# Minibinder design against a Chitinophaga Cro/C1-type helix-turn-helix protein

The starting binder covered a helical face near the N-terminus of its target, a Cro/C1-type helix-turn-helix DNA-binding protein from Chitinophaga. This surface offered a strip of nonpolar side chains edged with lysines. All structures and binding effects described here were predicted computationally, and none is an experimental result.

Target sequence: MDILIFIGNFKLQIATMADKLKLNRIKVVLAEKEIEQKVLAGMVKRDYNTINRICNNTSQPTLKLLYQIALALDVSVCDLLVDSKTVRLNVDGSFSK

Starting binder: SVARLERKILRLMERAIDRFADEVSGDDIARFFTRFVDRAAERVGGSGSKRALLEVLLEHFDAAMEKLERLARRARRARRNQ

The two are predicted to dock like this:
Amino acid sequence: MDILIFIGNFKLQIATMADKLKLNRIKVVLAEKEIEQKVLAGMVKRDYNTINRICNNTSQPTLKLLYQIALALDVSVCDLLVDSKTVRLNVDGSFSK
Amino acid sequence: SVARLERKILRLMERAIDRFADEVSGDDIARFFTRFVDRAAERVGGSGSKRALLEVLLEHFDAAMEKLERLARRARRARRNQ
Repeated sequence: MDILIFIGNFKLQIATMADKLKLNRIKVVLAEKEIEQKVLAGMVKRDYNTINRICNNTSQPTLKLLYQIALALDVSVCDLLVDSKTVRLNVDGSFSK
Repeated sequence: SVARLERKILRLMERAIDRFADEVSGDDIARFFTRFVDRAAERVGGSGSKRALLEVLLEHFDAAMEKLERLARRARRARRNQ
């Protein structure tokens, strides 16, 4: 078997495992609207690092902040969330797809 | 077997991803492990086998985990300094 194909499939599995950690789509929506994270932070009056962590899914916004972001971006709150029907709650309390 | 070794390494990577998920973005962890795999591929060369690649990954996995932990600590410090 071609080792290059094996390496490619291995990398795909790594990306899939890492992607199961995402619960919000704020970074995606910002990219679609061509809005910088810094600009969003100003709009919702939060510091840049708070917005950056949320966009990277290393932390999640409170429900109130999520609504503020949705209003600032002129989208539905639902557009900012990963569809819960595509996510699983593992026995240990973690999430996966 | 090659399949067993592959599964072992993937489970180790999955545990690492879960361990650092709150501190490092999934994209950054995926890039980290992608680079780790690329370095192993360079060591085995173009004529390398699946087994040789997986053995190099396992051999260097502890060192990779130490690097990932340092990455996570830097991310924490950067957030505290803001």

The binder had 82 residues in three helices. Each step altered the incumbent, the best design so far, and replacements were carried forward only where stated. Residues belong to the binder unless labelled as the target's.

## 1. Aspartate 27 to lysine

Asp27, in helix 2, formed a salt bridge with target Lys22. Reversing its charge left predicted affinity about the same. Lys27 found no lasting partner, suggesting that the bridge had contributed little.

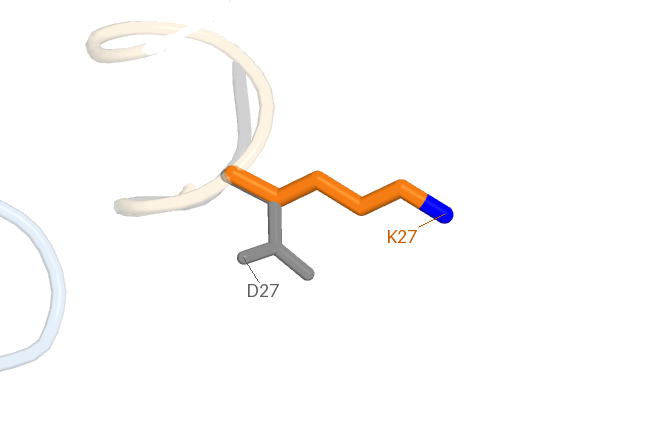
Aspartate 27 to lysine, with the old binder overlaid on the new pose; old side chains are gray, new ones orange and target residues blue, though none is near enough here. These views use one predicted model apiece and draw its polar contacts as dashes; the text counts only contacts that most of the models share.

## 2. Leucine 57 to proline

Leu57, in helix 3, rested against target Phe10. Predicted affinity decreased sharply. The variant could not be placed reliably on the target, plausibly because proline disrupted the helix while removing a nonpolar contact.

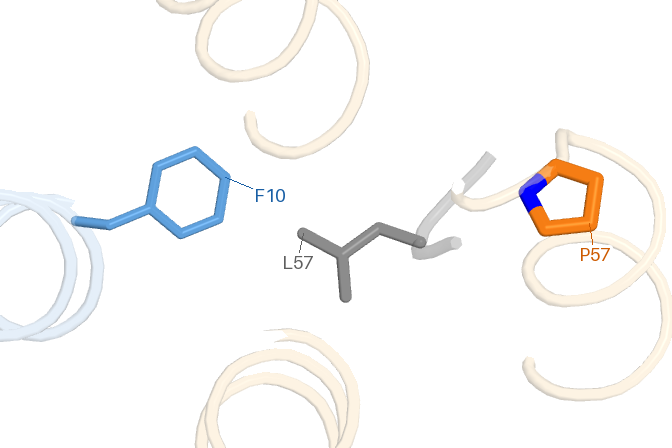
Leucine 57 to proline, overlaid on the earlier pose beside target Phe10.

## 3. Isoleucine 9 to glutamate

Ile9 met target Phe10 from helix 1. The replacement was predicted to diminish binding, and the binding arrangement became uncertain. A charge was probably unwelcome beside the aromatic ring.

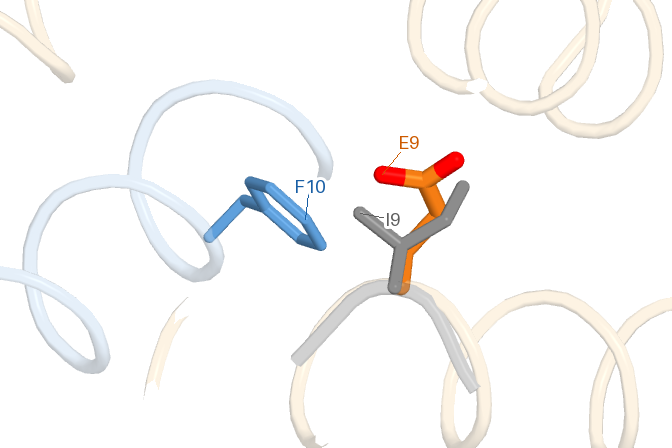
Isoleucine 9 to glutamate, overlaid on the earlier pose beside target Phe10.

## 4. Isoleucine 17 to methionine

Ile17, in helix 1, touched target Met17 and Ala18. The variant far outperformed the incumbent in silico and took its place. Methionine kept both contacts and added target Ile14 and Leu21, so its longer, flexible chain likely filled the strip better. Nearby, Glu14 switched its salt bridge from target Lys20 to target Arg88.

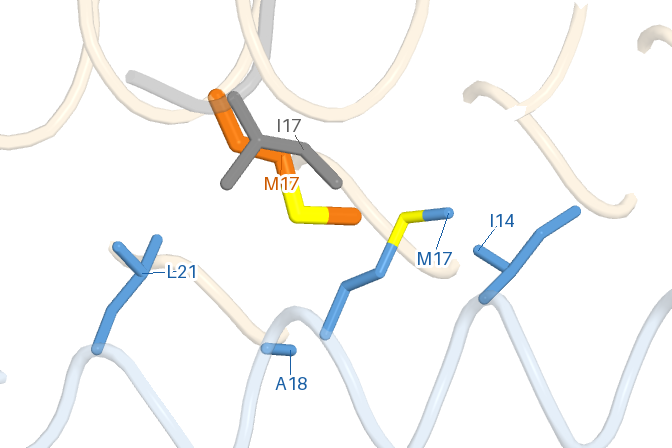
Isoleucine 17 to methionine among target Ile14, Met17, Ala18 and Leu21.

## 5. Phenylalanine 33 to histidine and leucine 57 to alanine

Phe33, in helix 2, lay against target Ile14, and Leu57 against target Phe10. The pair underperformed in silico. Neither new residue held a stable contact, which pointed to lost nonpolar packing, though the cost could not be assigned to either alone.

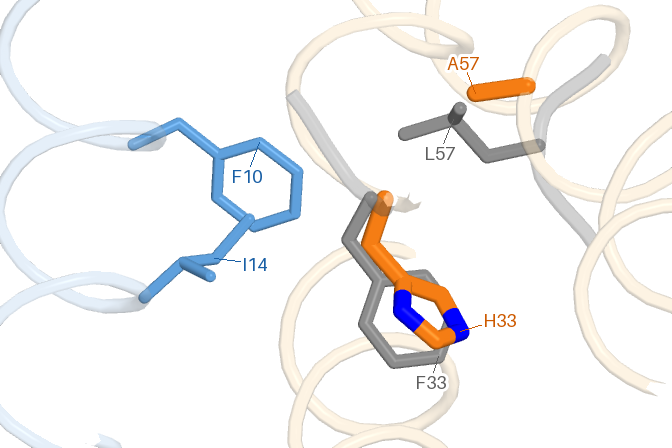
Phenylalanine 33 to histidine and leucine 57 to alanine, with target Phe10 and Ile14.

## 6. Aspartate 18 to arginine and lysine 50 to proline

Asp18, in helix 1, engaged the target's C-terminal tail, pairing with its Arg88, touching its Phe95 and hydrogen bonding to its Ser96 backbone. Lys50, in helix 3, touched target Ile3 and Phe6. Predicted affinity held roughly steady. Arg18 retained only target Phe95, and Pro50 only target Phe6; the contacts did not explain why these losses were tolerated.

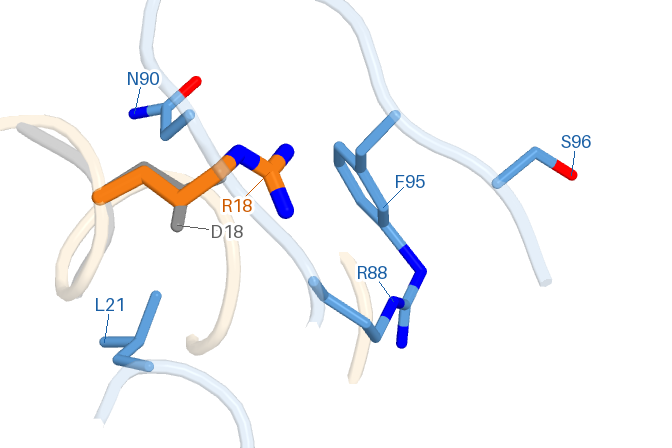
Aspartate 18 to arginine near target Arg88, Phe95 and Ser96.

## 7. Methionine 17 to glycine

The binder's Met17 spanned target Ile14, Met17, Ala18 and Leu21. Glycine was predicted to diminish binding greatly. It held none of these contacts, probably leaving a cavity and perhaps loosening helix 1.

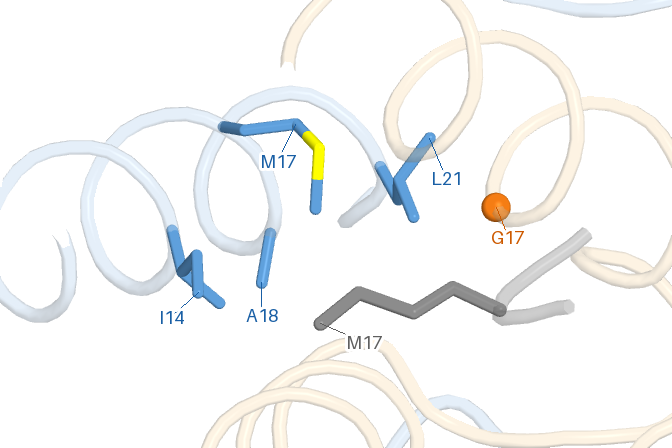
Methionine 17 to glycine facing target Ile14, Met17, Ala18 and Leu21.

## 8. Leucine 54 to methionine

Leu54, in helix 3, sat against target Phe6 and Phe10. In silico, the variant roughly matched the incumbent. Methionine reached both rings and apparently served as an equivalent nonpolar surface.

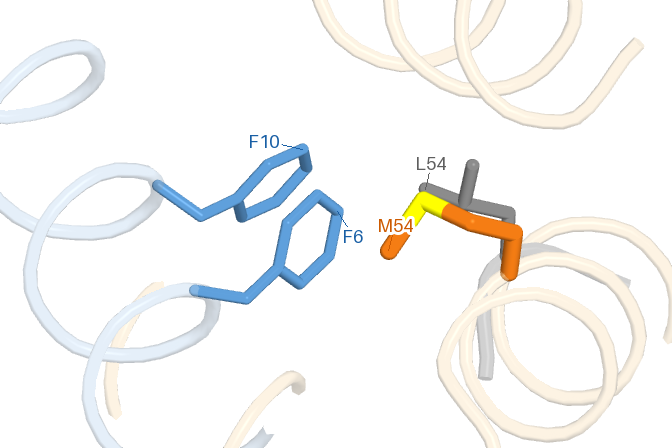
Leucine 54 to methionine beside target Phe6 and Phe10.

## 9. Leucine 10 to valine and phenylalanine 33 to tyrosine

Leu10, in helix 1, contacted target Phe10, Gln13 and Met17, while Phe33 met target Ile14. Predicted binding was essentially unchanged. Val10 lost target Gln13 and some neighbouring contacts disappeared, but both new residues kept their nonpolar partners, which may have sufficed.

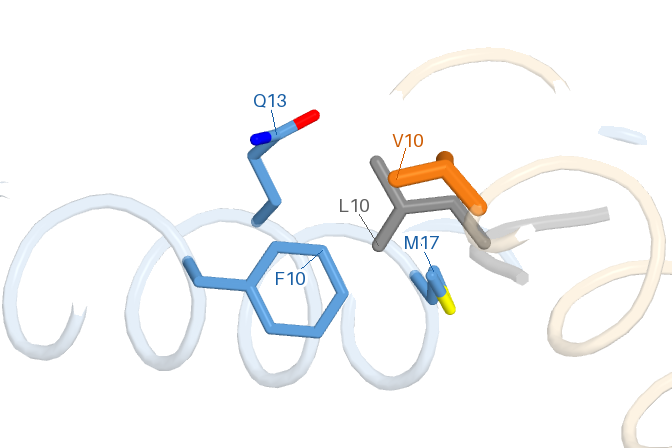
Leucine 10 to valine with target Phe10, Gln13 and Met17.

## 10. Glutamate 23 to leucine and leucine 54 to isoleucine

Glu23, in a loop, grazed target Thr58; Leu54 touched target Phe6 and Phe10. The pair made little difference to predicted affinity. Leu23 stayed peripheral and Ile54 kept only target Phe6. Gains elsewhere, including Ala21 against target Leu21, may have offset the losses.

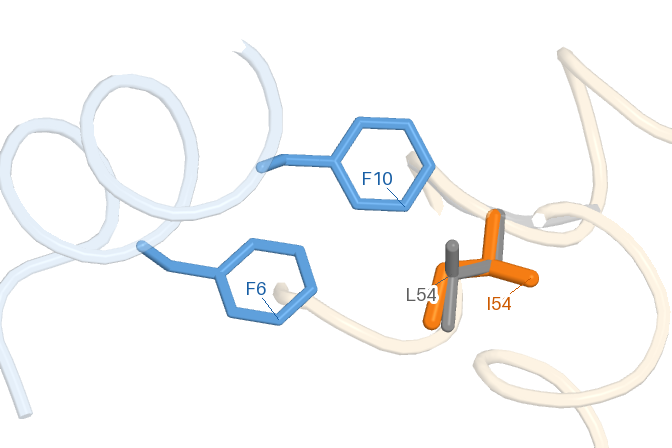
Leucine 54 to isoleucine near target Phe6 and Phe10.

## 11. Threonine 34 to methionine and arginine 79 to alanine

Thr34, in helix 2, touched target Lys11, and Arg79, in helix 3, lay against target Arg53. Together the replacements were predicted to boost binding, and both were carried forward. Met34 added target Ile14 and Ala15, while Ala79 scarcely reached target Arg53. Broader packing, reduced charge repulsion or both could have been responsible.

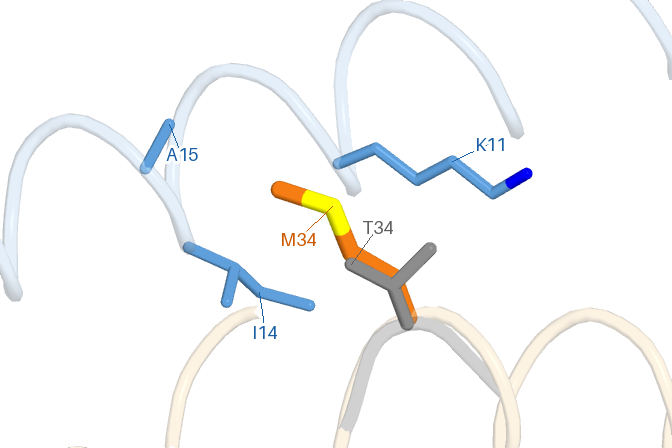
Threonine 34 to methionine with target Lys11, Ile14 and Ala15.

## 12. Glycine 26 to threonine and methionine 65 to aspartate

Gly26, in helix 2, brushed target Ala18 and Leu21; Met65, in helix 3, had no consistent target partner. Predicted affinity stayed about level. Thr26 packed against both target residues and hydrogen bonded to the backbone of target Ala18. The binder's Met17 lost target Ile14, however, possibly cancelling any benefit.

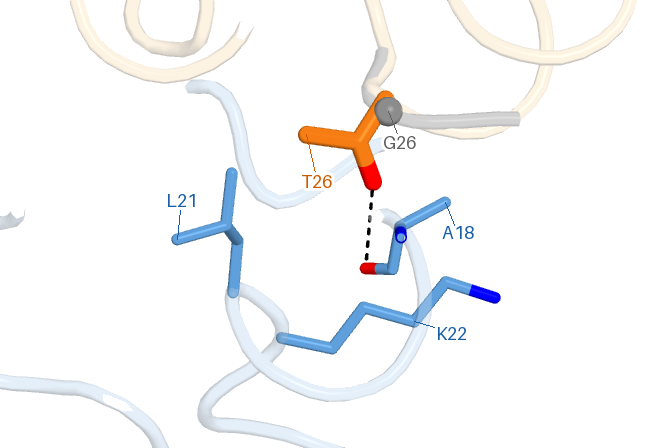
Glycine 26 to threonine near target Ala18, Leu21 and Lys22.

## 13. Glutamate 14 to tyrosine

Glu14, in helix 1, touched target Met17 and formed a salt bridge with target Arg88. Predicted affinity decreased. Tyr14 contacted target Met17, Leu21, Phe95 and Ser96, but neither it nor Asp18 now paired with target Arg88. The added packing apparently failed to repay those lost bridges.

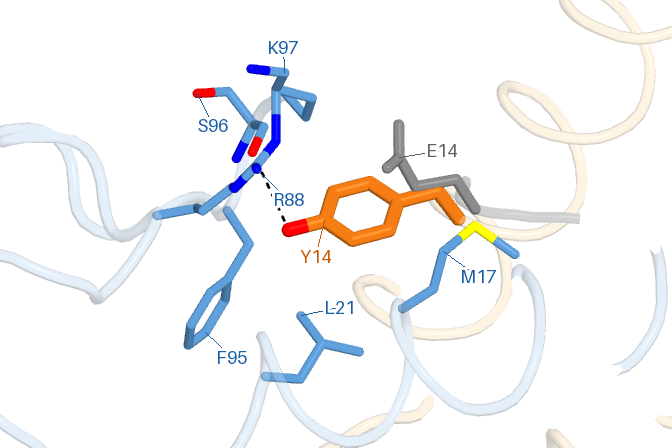
Glutamate 14 to tyrosine with target Met17, Leu21, Arg88, Phe95 and Ser96.

## 14. Glutamate 14 to tyrosine and leucine 54 to tryptophan

Glu14 engaged target Met17 and Arg88, and Leu54 target Phe6 and Phe10. This combination underperformed the incumbent in silico. Tyr14 touched target Met17 and Lys97, while Trp54 kept both rings. The bridges to target Arg88 vanished again, and Glu6 and Ile9 lost target Phe10, perhaps through crowding, although tryptophan's own effect remained unclear.

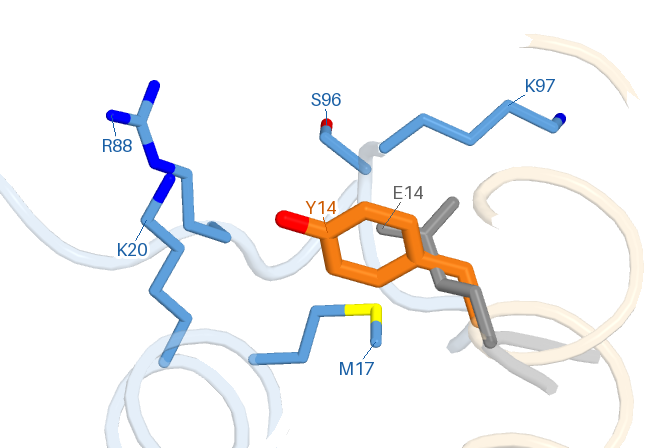
Glutamate 14 to tyrosine near target Met17, Arg88 and Lys97.

## 15. Glutamate 14 to tyrosine and aspartate 18 to arginine

Both acids paired with target Arg88; Glu14 also touched target Met17, and Asp18 target Phe95. Predicted affinity increased, and this variant became the incumbent. Tyr14 lay against target Met17, Lys20, Leu21 and Lys97 and hydrogen bonded to the backbone of target Ser96. Arg18 contacted target Phe95 and Lys97, bonding to the former's backbone.

Because tyrosine alone had underperformed in silico, the difference from step 13 traced to Arg18. Arginine plausibly replaced an acid stranded without its salt bridge and helped arrange the target's tail around the tyrosine.

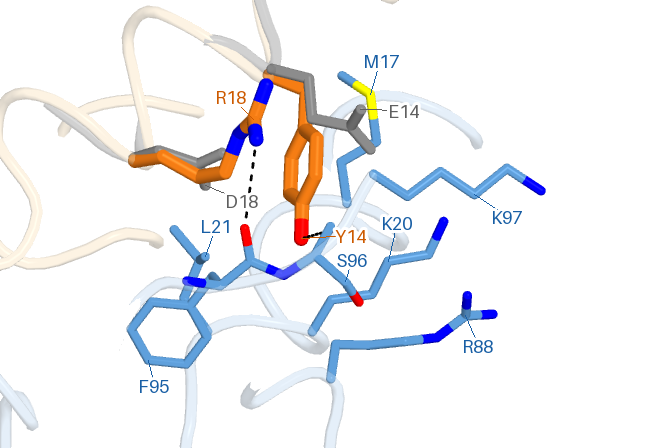
Glutamate 14 to tyrosine and aspartate 18 to arginine, with target Met17, Lys20, Leu21, Phe95, Ser96 and Lys97.

## 16. Alanine 21 to serine and phenylalanine 33 to isoleucine

Ala21, in a loop, skimmed target Leu21, Asn57 and Thr58, while Phe33 covered target Ile14. The replacements were predicted to diminish binding. Both kept the same partners, leaving the cause unclear, although Ile9 lost target Phe10 and Lys50 lost target Ile3.

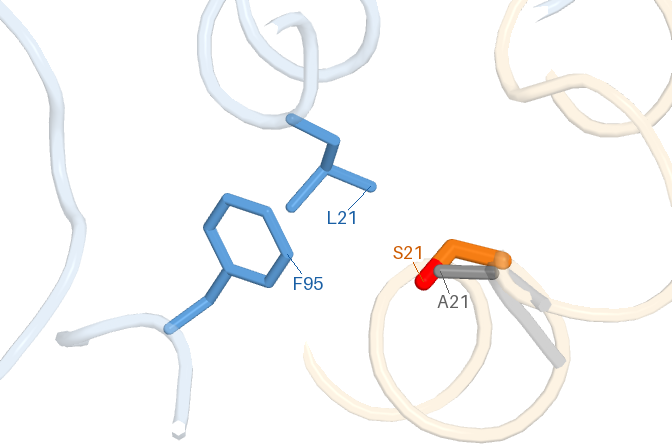
Alanine 21 to serine near target Leu21 and Phe95.

## 17. Arginine 18 to phenylalanine and alanine 41 to glycine

Arg18 held target Phe95 and Lys97; Ala41, in helix 2, only just reached target Ile7. In silico, the variant underperformed. Phe18 instead met target Leu21, Leu89, Gly93 and Ser94, and positions 14 and 18 both lost their hydrogen bonds to the tail. That loss, or a helix loosened by glycine, could explain the result.

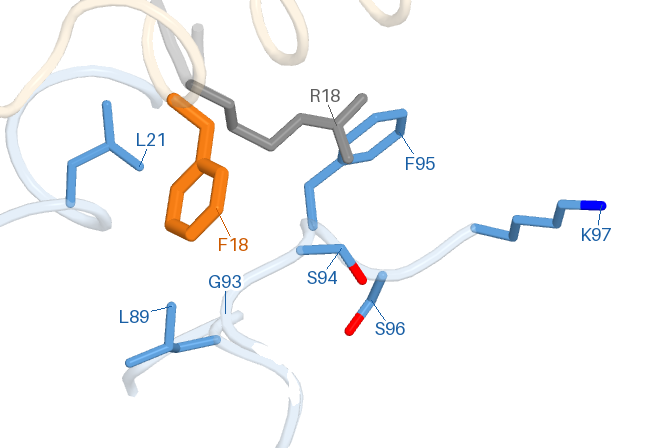
Arginine 18 to phenylalanine among target Leu21, Leu89, Gly93 and Ser94.

## 18. Alanine 30 to tyrosine and leucine 54 to glutamate

Ala30, in helix 2, touched target Ile14, and Leu54 target Phe6 and Phe10. A large decrease in predicted affinity followed. Tyr30 shifted to target Ala15, and Glu54 kept only target Phe6. Isoleucine had lost the same ring without evident cost in step 10, so glutamate's charge or tyrosine's bulk seemed the likelier cause.

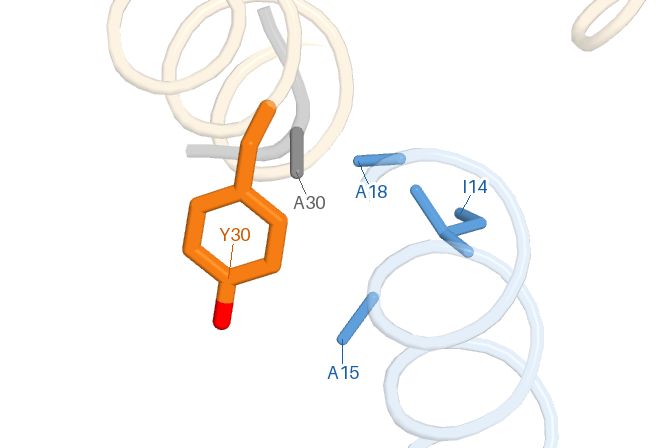
Alanine 30 to tyrosine beside target Ile14, Ala15 and Ala18.

## 19. Tyrosine 14 to glutamate and methionine 34 to isoleucine

Tyr14 linked the target's helix to its tail, and Met34 covered target Lys11, Ile14 and Ala15. Predicted affinity decreased with this pair. Glu14 touched only target Met17, and Ile34 lost target Ala15, so reduced packing at either site may have contributed.

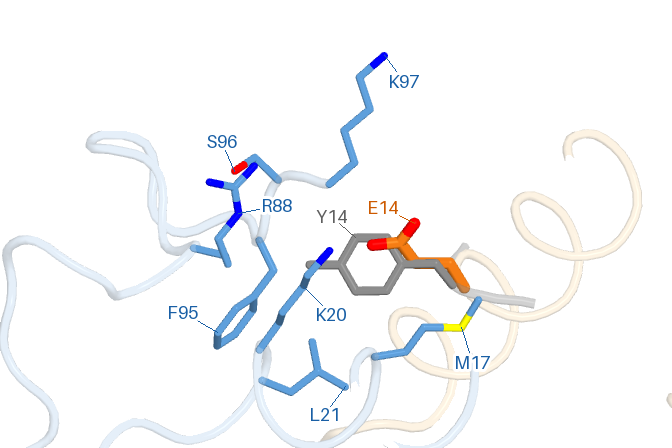
Tyrosine 14 to glutamate with target Met17, Lys20, Leu21, Ser96 and Lys97.

## The resulting design

The best design came from step 15 and far outperformed the start in silico. It carried glutamate 14 to tyrosine, isoleucine 17 to methionine, aspartate 18 to arginine, threonine 34 to methionine and arginine 79 to alanine.

Final binder: SVARLERKILRLMYRAMRRFADEVSGDDIARFFMRFVDRAAERVGGSGSKRALLEVLLEHFDAAMEKLERLARRARRAARNQ

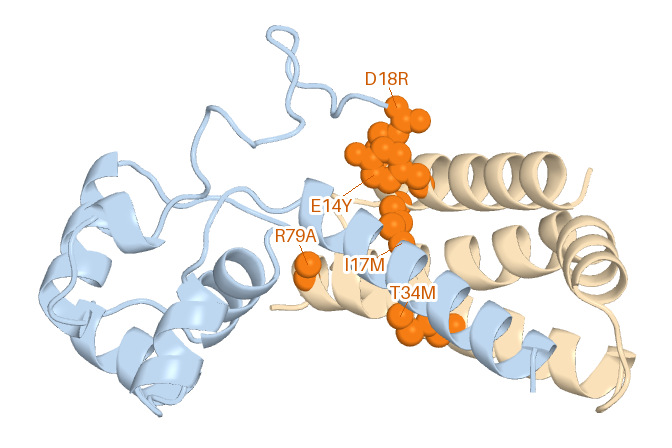
The final complex, with the target pale blue, the binder pale orange and side chains changed from the start as orange spheres.

## What this target wanted from a binder

The predictions favored nonpolar coverage of the target's helical strip. Ile9, Leu10, Met13, Val37, Leu53, Leu54 and Leu57 surrounded the patch formed by target Phe6 and Phe10, while Ala30, Phe33 and Met34 covered target Ile14. Long, flexible methionine at position 17 gave the clearest single gain; Met34 was favored together with Ala79. Toward the target's tail, the predictions preferred Tyr14 and Arg18 as a pair, combining packing with hydrogen bonds to the target's backbone.

Conservative replacements at positions 10 and 54 were tolerated, as was charge reversal at 27. The predictions argued against glutamate at 9, glycine at 17, proline at 57 and Tyr14 beside Asp18. Less certainly, since these came paired with other replacements, they disfavored phenylalanine at 18, bulk at 30, histidine or isoleucine at 33, an acid at 54 and alanine at 57.